Designing a Minibinder for a Sphingomonadaceae Endonuclease

The surface our binder covers is a sheet of strands on an endonuclease from Sphingomonadaceae, where arginines mingle with aromatic and small nonpolar side chains.

The target sequence: MYKHVLGFAALAAGLTALAIPAEAQVRRGHAVVGRTASGQGIARWRSATREPGAATVRRGLQLSDGRGYRHERSRDYGPGHASVDRSTQFNNGRGATIARDASWGDGSFSGSRTTTLNNGDSYRRTTTATANGDGTANYSSSFTGPQGATRTVSGTVPTRR

The starting binder, 63 residues long: MPRHVKAMIIDGYLVEVYYWEELNLVVLEITNMKDPDDYIELKMDKEETEELAKMIEELAKYV

This is the structural model for those sequences.
């Protein structure tokens, strides 16, 4: 009889909180198996990988009654740009992903965000802002809903500091 | 669909406030324009929106 969530003992054997790889990547991870106050089996795990210009964190939780979730966050970044992807997934099939991309420099910003639910609904947003050098910026933001309807707002907005 | 969007930039943060018609809520978003993962989104009903605005307005007199 498992006192643990399936497969977590094998993960603990393969990952330790004390292990730091010697190569260009830095990897940390651990898994903990135990019981809740009500006596239910619980397993939690987390791993992180870092290398120049990129980082990924994954974590999850499993209960012996079948409930659980997984989170993942990935970043890629460099001078004047970044992208971030997040995912949250529950064992019952619900979940969402969020993808973000941004670039900036010389008084300008451009960004996008897409949120996608597991049911297929997708929400997209794009944003630009460009400084005018006089305490204002030209701003534009576009919002697109899951049926494709889009609304755009544009104008001049205050910029402070 | 967001409506009545207002925005400003403070110290590299994009501050946006809008009404989300389908949910009947006001949304306040603050985004770090140099780190898109660094943001806050607050969804507020009428009373929450009014109280936050009052708090900010009352303290503005000290500046």
């Amino acid at each position: 009889m498992y006192k643990h969530v399936l497969g977590f003992a094998a993960l603990a054997a393969g990952l330790t909180a004390l292990a730091i790889p010697a190569e260009a990547q830095v990897r940390r991870g651990h898994a903990v198996v135990g019981r809740t106050a009500s006596g239910q089996g619980i397993a939690r795990w987390r791993s992180a990988t870092r290398e120049p210009g990129a980082a990924t964190v994954r974590r999850g939780l499993q209960l012996s009654d079948g409930r659980g979730y997984r989170h993942e966050r990935s970043r890629d970044y460099g001078p004047g740009h970044a992208s971030v992807d997040r995912s949250t997934q529950f064992n019952n099939g619900r979940g969402a992903t969020i993808a973000r991309d941004a670039s900036w420099g010389d008084g300008s910003f451009s960004g996008s965000r897409t949120t996608t639910l597991n049911n297929g609904d997708s929400y997209r947003r794009t944003t630009t802002a460009t400084a005018n050098g006089d305490g204002t910026a030209n701003y534009s933001s576009s919002f697109t809903g899951p049926q494709g309807a889009t609304r755009t707002v544009s104008g001049t907005v205050p910029t402070r500091r | 669909m967001p409506r009545h969007v207002k925005a400003m930039i403070i110290d590299g943060y994009l501050v946006e406030v809008y009404y989300w018609e389908e949910l009947n809520l006001v949304v306040l978003e603050i985004t770090n324009m140099k780190d898109p993962d660094d943001y806050i989104e607050l969804k507020m009903d009428k009373e929450e929106t009014e109280e936050l605005a009052k708090m900010i307005e009352e303290l503005a007199k000290y500046v």

Every structure here is predicted, and each verdict on binding is computed from those structures rather than measured. Each mutant is made from, and compared with, the best design so far, the incumbent. Swaps are always in the binder.

Does the M1→Q + A7→V + K34→L mutant weaken or strengthen the predicted association with the target? It weakens it greatly. In the incumbent, M1 rests against target F143, A149 and T150, A7 against target Y139, and K34 against target W104. The mutant finds no reliable placement, so we cannot read its contacts or blame any one swap.

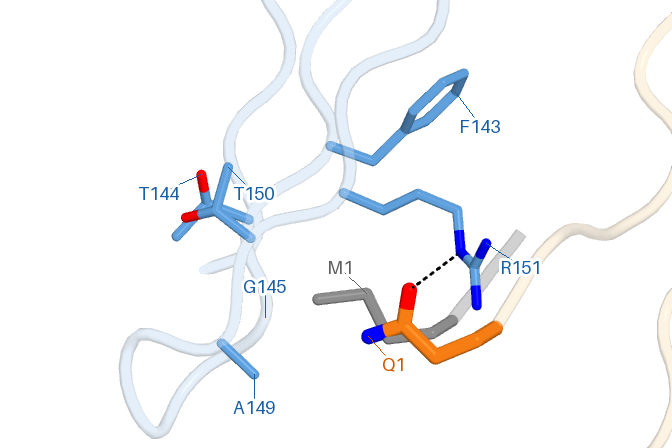
M1→Q near target F143, A149 and T150, with the old side chain gray, the new one orange and target residues blue. These views use one predicted model apiece and draw its polar contacts as dashes; only those that persist from model to model count as bonds in the text.

As we decide what to keep, should we expect M8→R + D37→V to bind worse than the incumbent? Yes, far worse, and its position on the target is uncertain. M8 lies against target P158, while D37 forms salt bridges with target R73 and R86. Adding a positive charge and removing a negative one plausibly suits this arginine-rich surface poorly, though the effects cannot be separated.

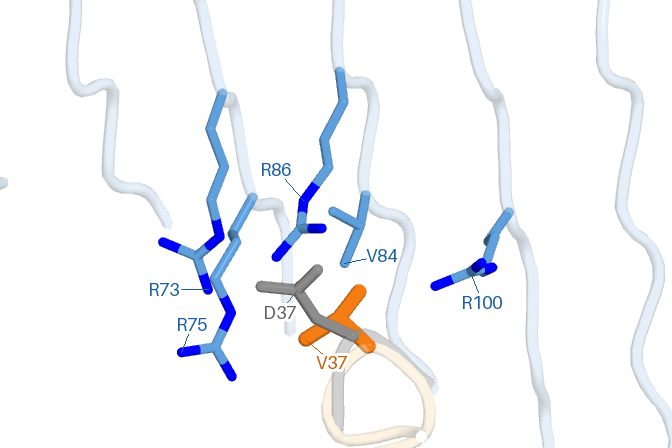
D37→V, laid onto the earlier design's pose, near target R73, V84 and R86.

Does M8→L weaken or strengthen modelled binding? Neither; it holds steady. Leucine meets target P158 as methionine does, although binder D11 stops leaning on target R161. Either nonpolar side chain seems adequate, and the incumbent stays.

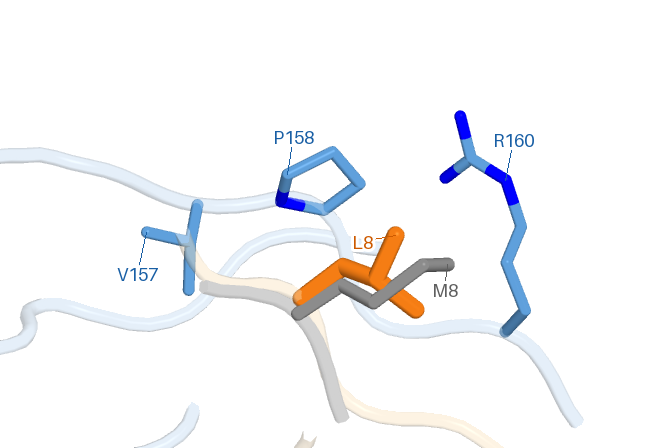
M8→L beside target V157, P158 and R160.

Is the association predicted to be weaker or stronger with M1→I + K34→E? Weaker. The swaps put a branched side chain where M1 meets target F143 and reverse the charge beside target W104. With no dependable model of the complex, the contacts cannot explain the loss.

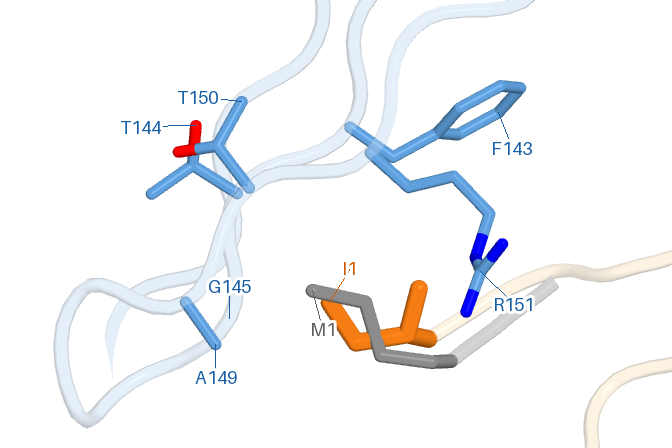
M1→I near target F143, A149 and T150.

Should I10→E bind worse than the incumbent? Yes, worse by prediction. Isoleucine only grazes target R160, whereas glutamate lies against it and forms a salt bridge, so the contacts do not account for the result. Perhaps the binder's first strand prefers isoleucine, a good strand former, and an exposed ion pair gives too little back.

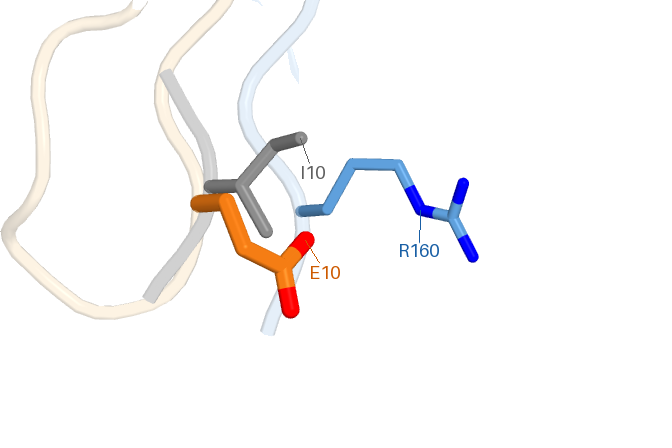
I10→E beside target R160.

Does V5→L + Y39→L weaken or strengthen computed binding? It strengthens it, and this mutant becomes the incumbent. V5 touches target F143 and V153; the longer leucine keeps both and reaches target Y139. Position 39 goes from resting on target R100 to brushing R100 and R113, and binder D35 gains contact with target Y77. Fuller coverage of the nonpolar patch is a plausible reason, but neither swap is tested alone.

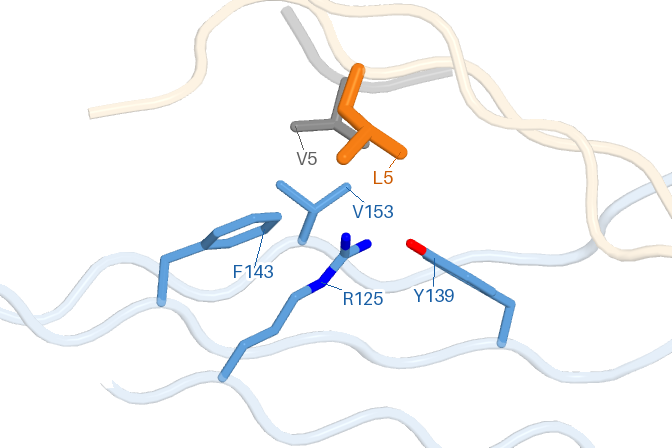
V5→L among target Y139, F143 and V153.

Does the D37→W mutant loosen or tighten the modelled association? It loosens it sharply. Tryptophan lies against target R75 and V84 but gives up the salt bridges to target R73 and R86. Binder M1 and D35 also lose contact with target A149 and Y77, respectively. Both mutants that remove this aspartate fare badly, suggesting that the arginines need a negative partner.

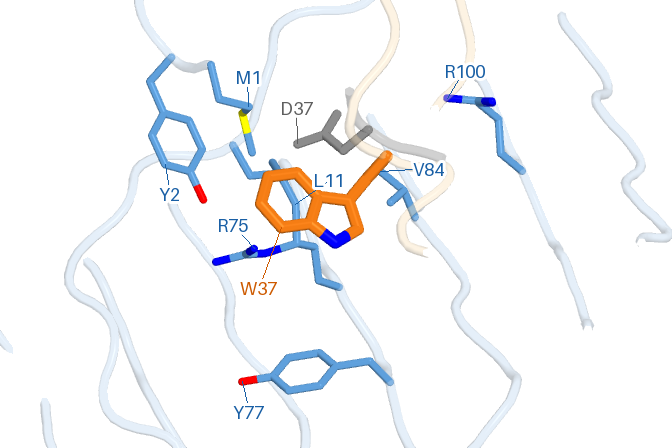
D37→W near target R75, Y77 and V84.

Would we expect K34→V to bind worse than the design we hold? Yes, worse. Valine still touches target W104, and binder D37 gains a salt bridge to target R75, while binder D35 slips off target Y77. Lysine's long, positively tipped chain may suit the tryptophan ring better, which would also fit the earlier mutants carrying leucine or glutamate here.

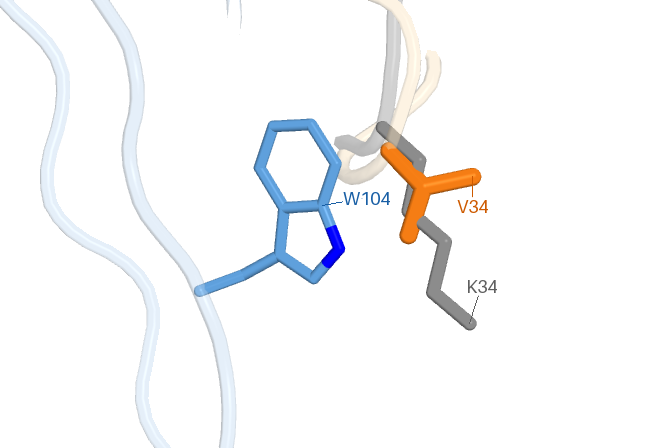
K34→V beside target W104.

Does E29→D weaken or strengthen predicted binding? It strengthens it, giving a new incumbent. Aspartate keeps both salt bridges, to target R113 and R125. Binder P36 gains contact with target S83, while binder E16 and D35 no longer press against target Y139 and Y77, respectively. These shifts offer no clear explanation, though a shorter acid may hold the same ion pairs with less flexibility to lose.

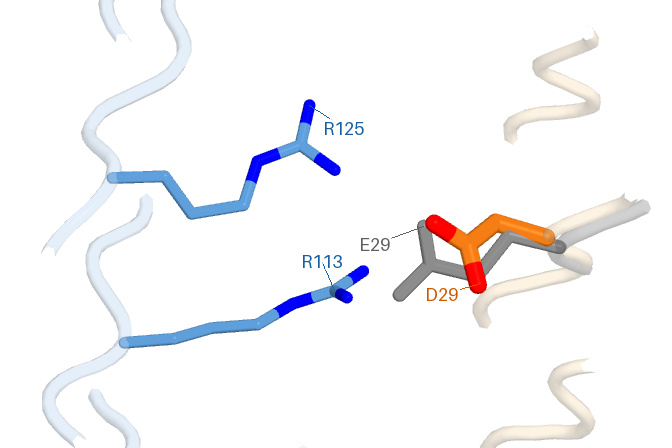
E29→D with target R113 and R125.

Does the D35→E mutant weaken or strengthen the computed association? It weakens it greatly. In the incumbent, D35 hydrogen-bonds to target Y77. Glutamate trades that for a salt bridge with target R75, and binder P36 loses target S83. The extra length may unsettle this loop, despite the unchanged charge.

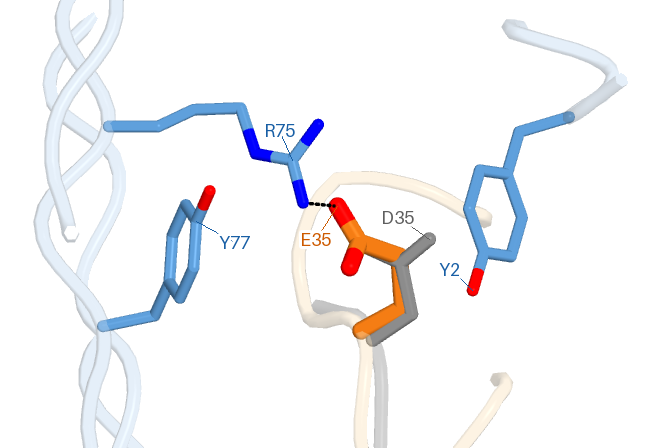
D35→E near target R75 and Y77.

In choosing what to keep, should we expect worse binding from P2→V + L5→A + K34→Y? Yes, far worse. Valine preserves proline's contact with target F143 and backbone hydrogen bond to target R151, and tyrosine still meets target W104. Alanine, however, keeps only target V153, abandoning Y139 and F143. That retreat from the nonpolar patch is a likely contributor, although the other swaps may share the blame.

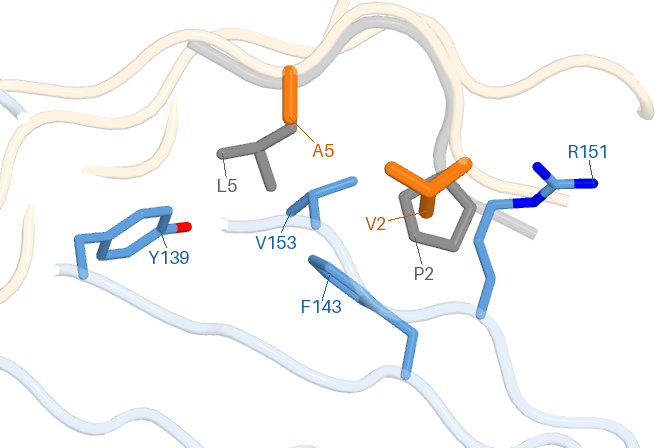
L5→A and P2→V near target Y139, F143, R151 and V153.

Does M1→D + A7→E + T31→D weaken or strengthen modelled binding? It weakens it severely, leaving no trustworthy placement. Acids replace M1 against target T144 and A149, A7 against target Y139, and T31, which hydrogen-bonds to target R113. Even on an arginine-rich target, charges at nonpolar contacts may be costly, but no single swap is isolated.

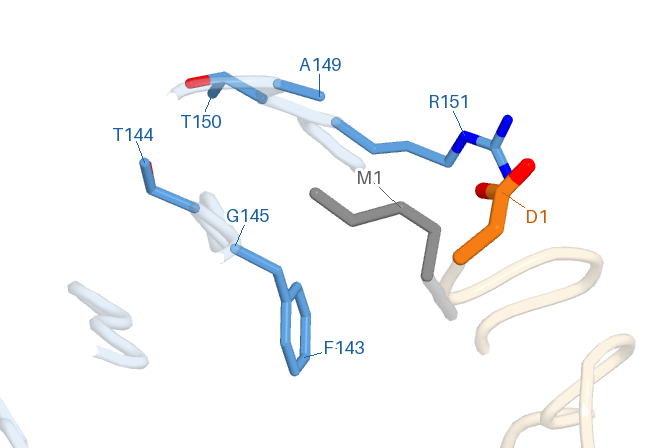
M1→D, laid onto the earlier design's pose, near target F143, T144 and A149.

Is the A7→D mutant predicted to associate more weakly or more strongly? Far more weakly, and it has no reliable position on the target. Alanine's methyl group sits against target Y139, where aspartate would probably bury a charge. Since the mutants with valine and glutamate here also fare badly, limited room may matter too.

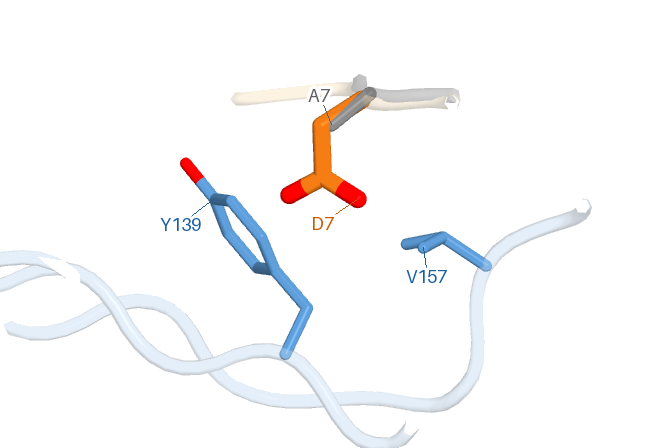
A7→D, laid onto the earlier design's pose, near target Y139 and V157.

Should E22→D + T31→Q + L59→G bind worse than the incumbent? No, it is predicted to bind better, and it takes over. Glutamine keeps threonine's hydrogen bond to target R113, while binder E41 loses a salt bridge to that arginine. Position 22, in a loop, and position 59, in the helix, make no consistent target contact before or after. The contacts leave the gain unexplained, and no one swap earns the credit.

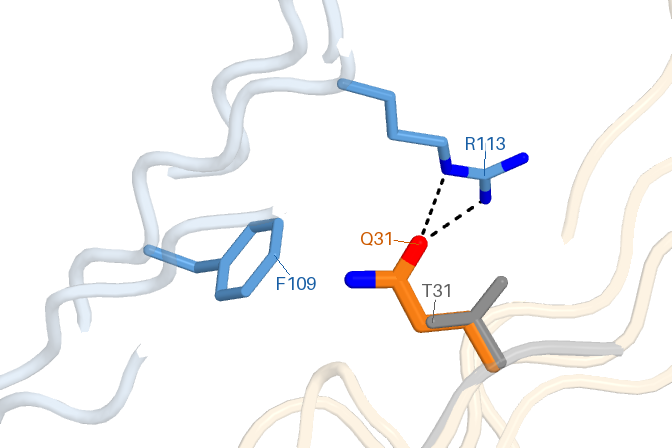
T31→Q near target F109 and R113.

Does R3→K weaken or strengthen computed binding? Neither; it is about level. Arginine lies against target R151, positive beside positive. Lysine scarcely reaches that residue, and binder P2 gains contact with it. Any relief from repulsion may be offset by lost packing, and the incumbent stays.

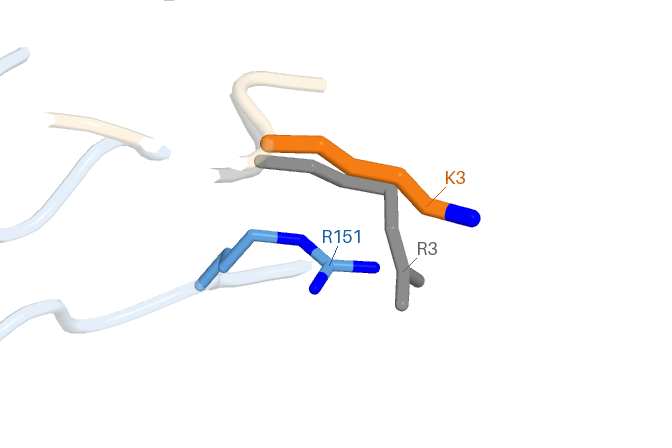
R3→K beside target R151.

Does the P2→D + R3→K mutant weaken or strengthen the predicted association? It weakens it greatly. Aspartate retains proline's contacts and adds a salt bridge to target R151, which lysine again only brushes. Elsewhere, binder M1, Q31 and P36 lose their links to target A149, R113 and S83, respectively. Because R3→K alone changes little, suspicion falls on P2→D; proline's rigidity may help position the start of the chain.

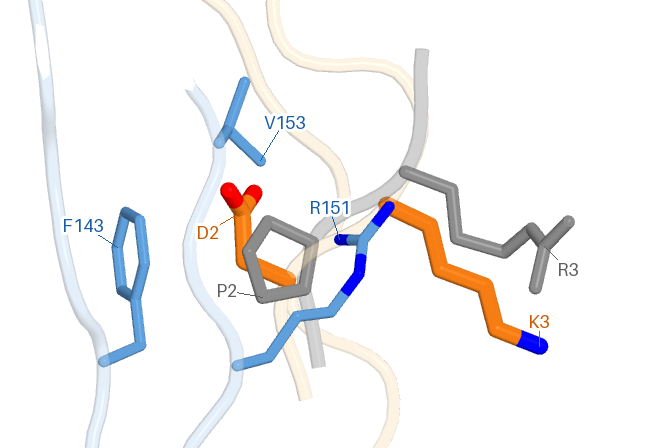
P2→D and R3→K near target F143, R151 and V153.

The best design overall carries V5→L + E22→D + E29→D + T31→Q + Y39→L + L59→G. It has a confidently modelled interface and is predicted to bind far better than the start.

Its sequence: MPRHLKAMIIDGYLVEVYYWEDLNLVVLDIQNMKDPDDLIELKMDKEETEELAKMIEEGAKYV

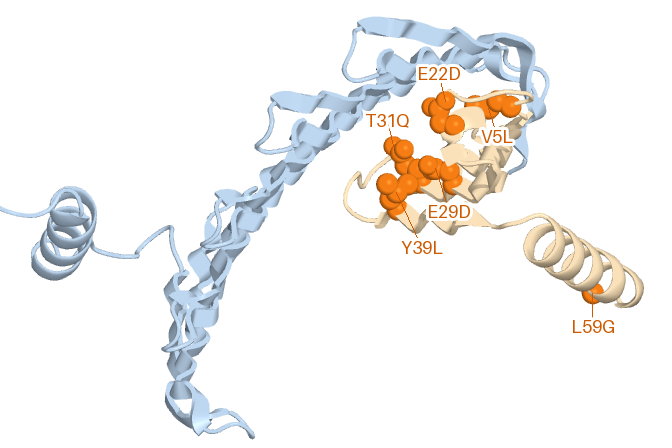
The final complex, with the target pale blue, the binder pale orange and side chains that differ from the start as orange spheres.

So what does this target want? Over the target's Y139, F143 and V153 patch, the predictions favor nonpolar binder side chains of fitting size: leucine at 5, a small alanine at 7 and proline at 2, with M1, L14 and Y18 alongside. Binder I9 and D11 make backbone hydrogen bonds along the target's P158 to R160 stretch, where methionine or leucine serves at 8 and isoleucine is preferred to glutamate at 10.

Among the target's arginines, the predictions favor well-placed acids: binder D29 between R113 and R125, E16 at R125, and D37 at R73 and R86. They also favor keeping the binder's loop, with K34 on target W104, a short D35, and P36 nestled near target A82 and A102. They argue against acids at 2 or 7, a shrunken side chain at 5 and a nonpolar one at 37. A new salt bridge is no guarantee, since several mutants gain one and are still predicted to bind worse.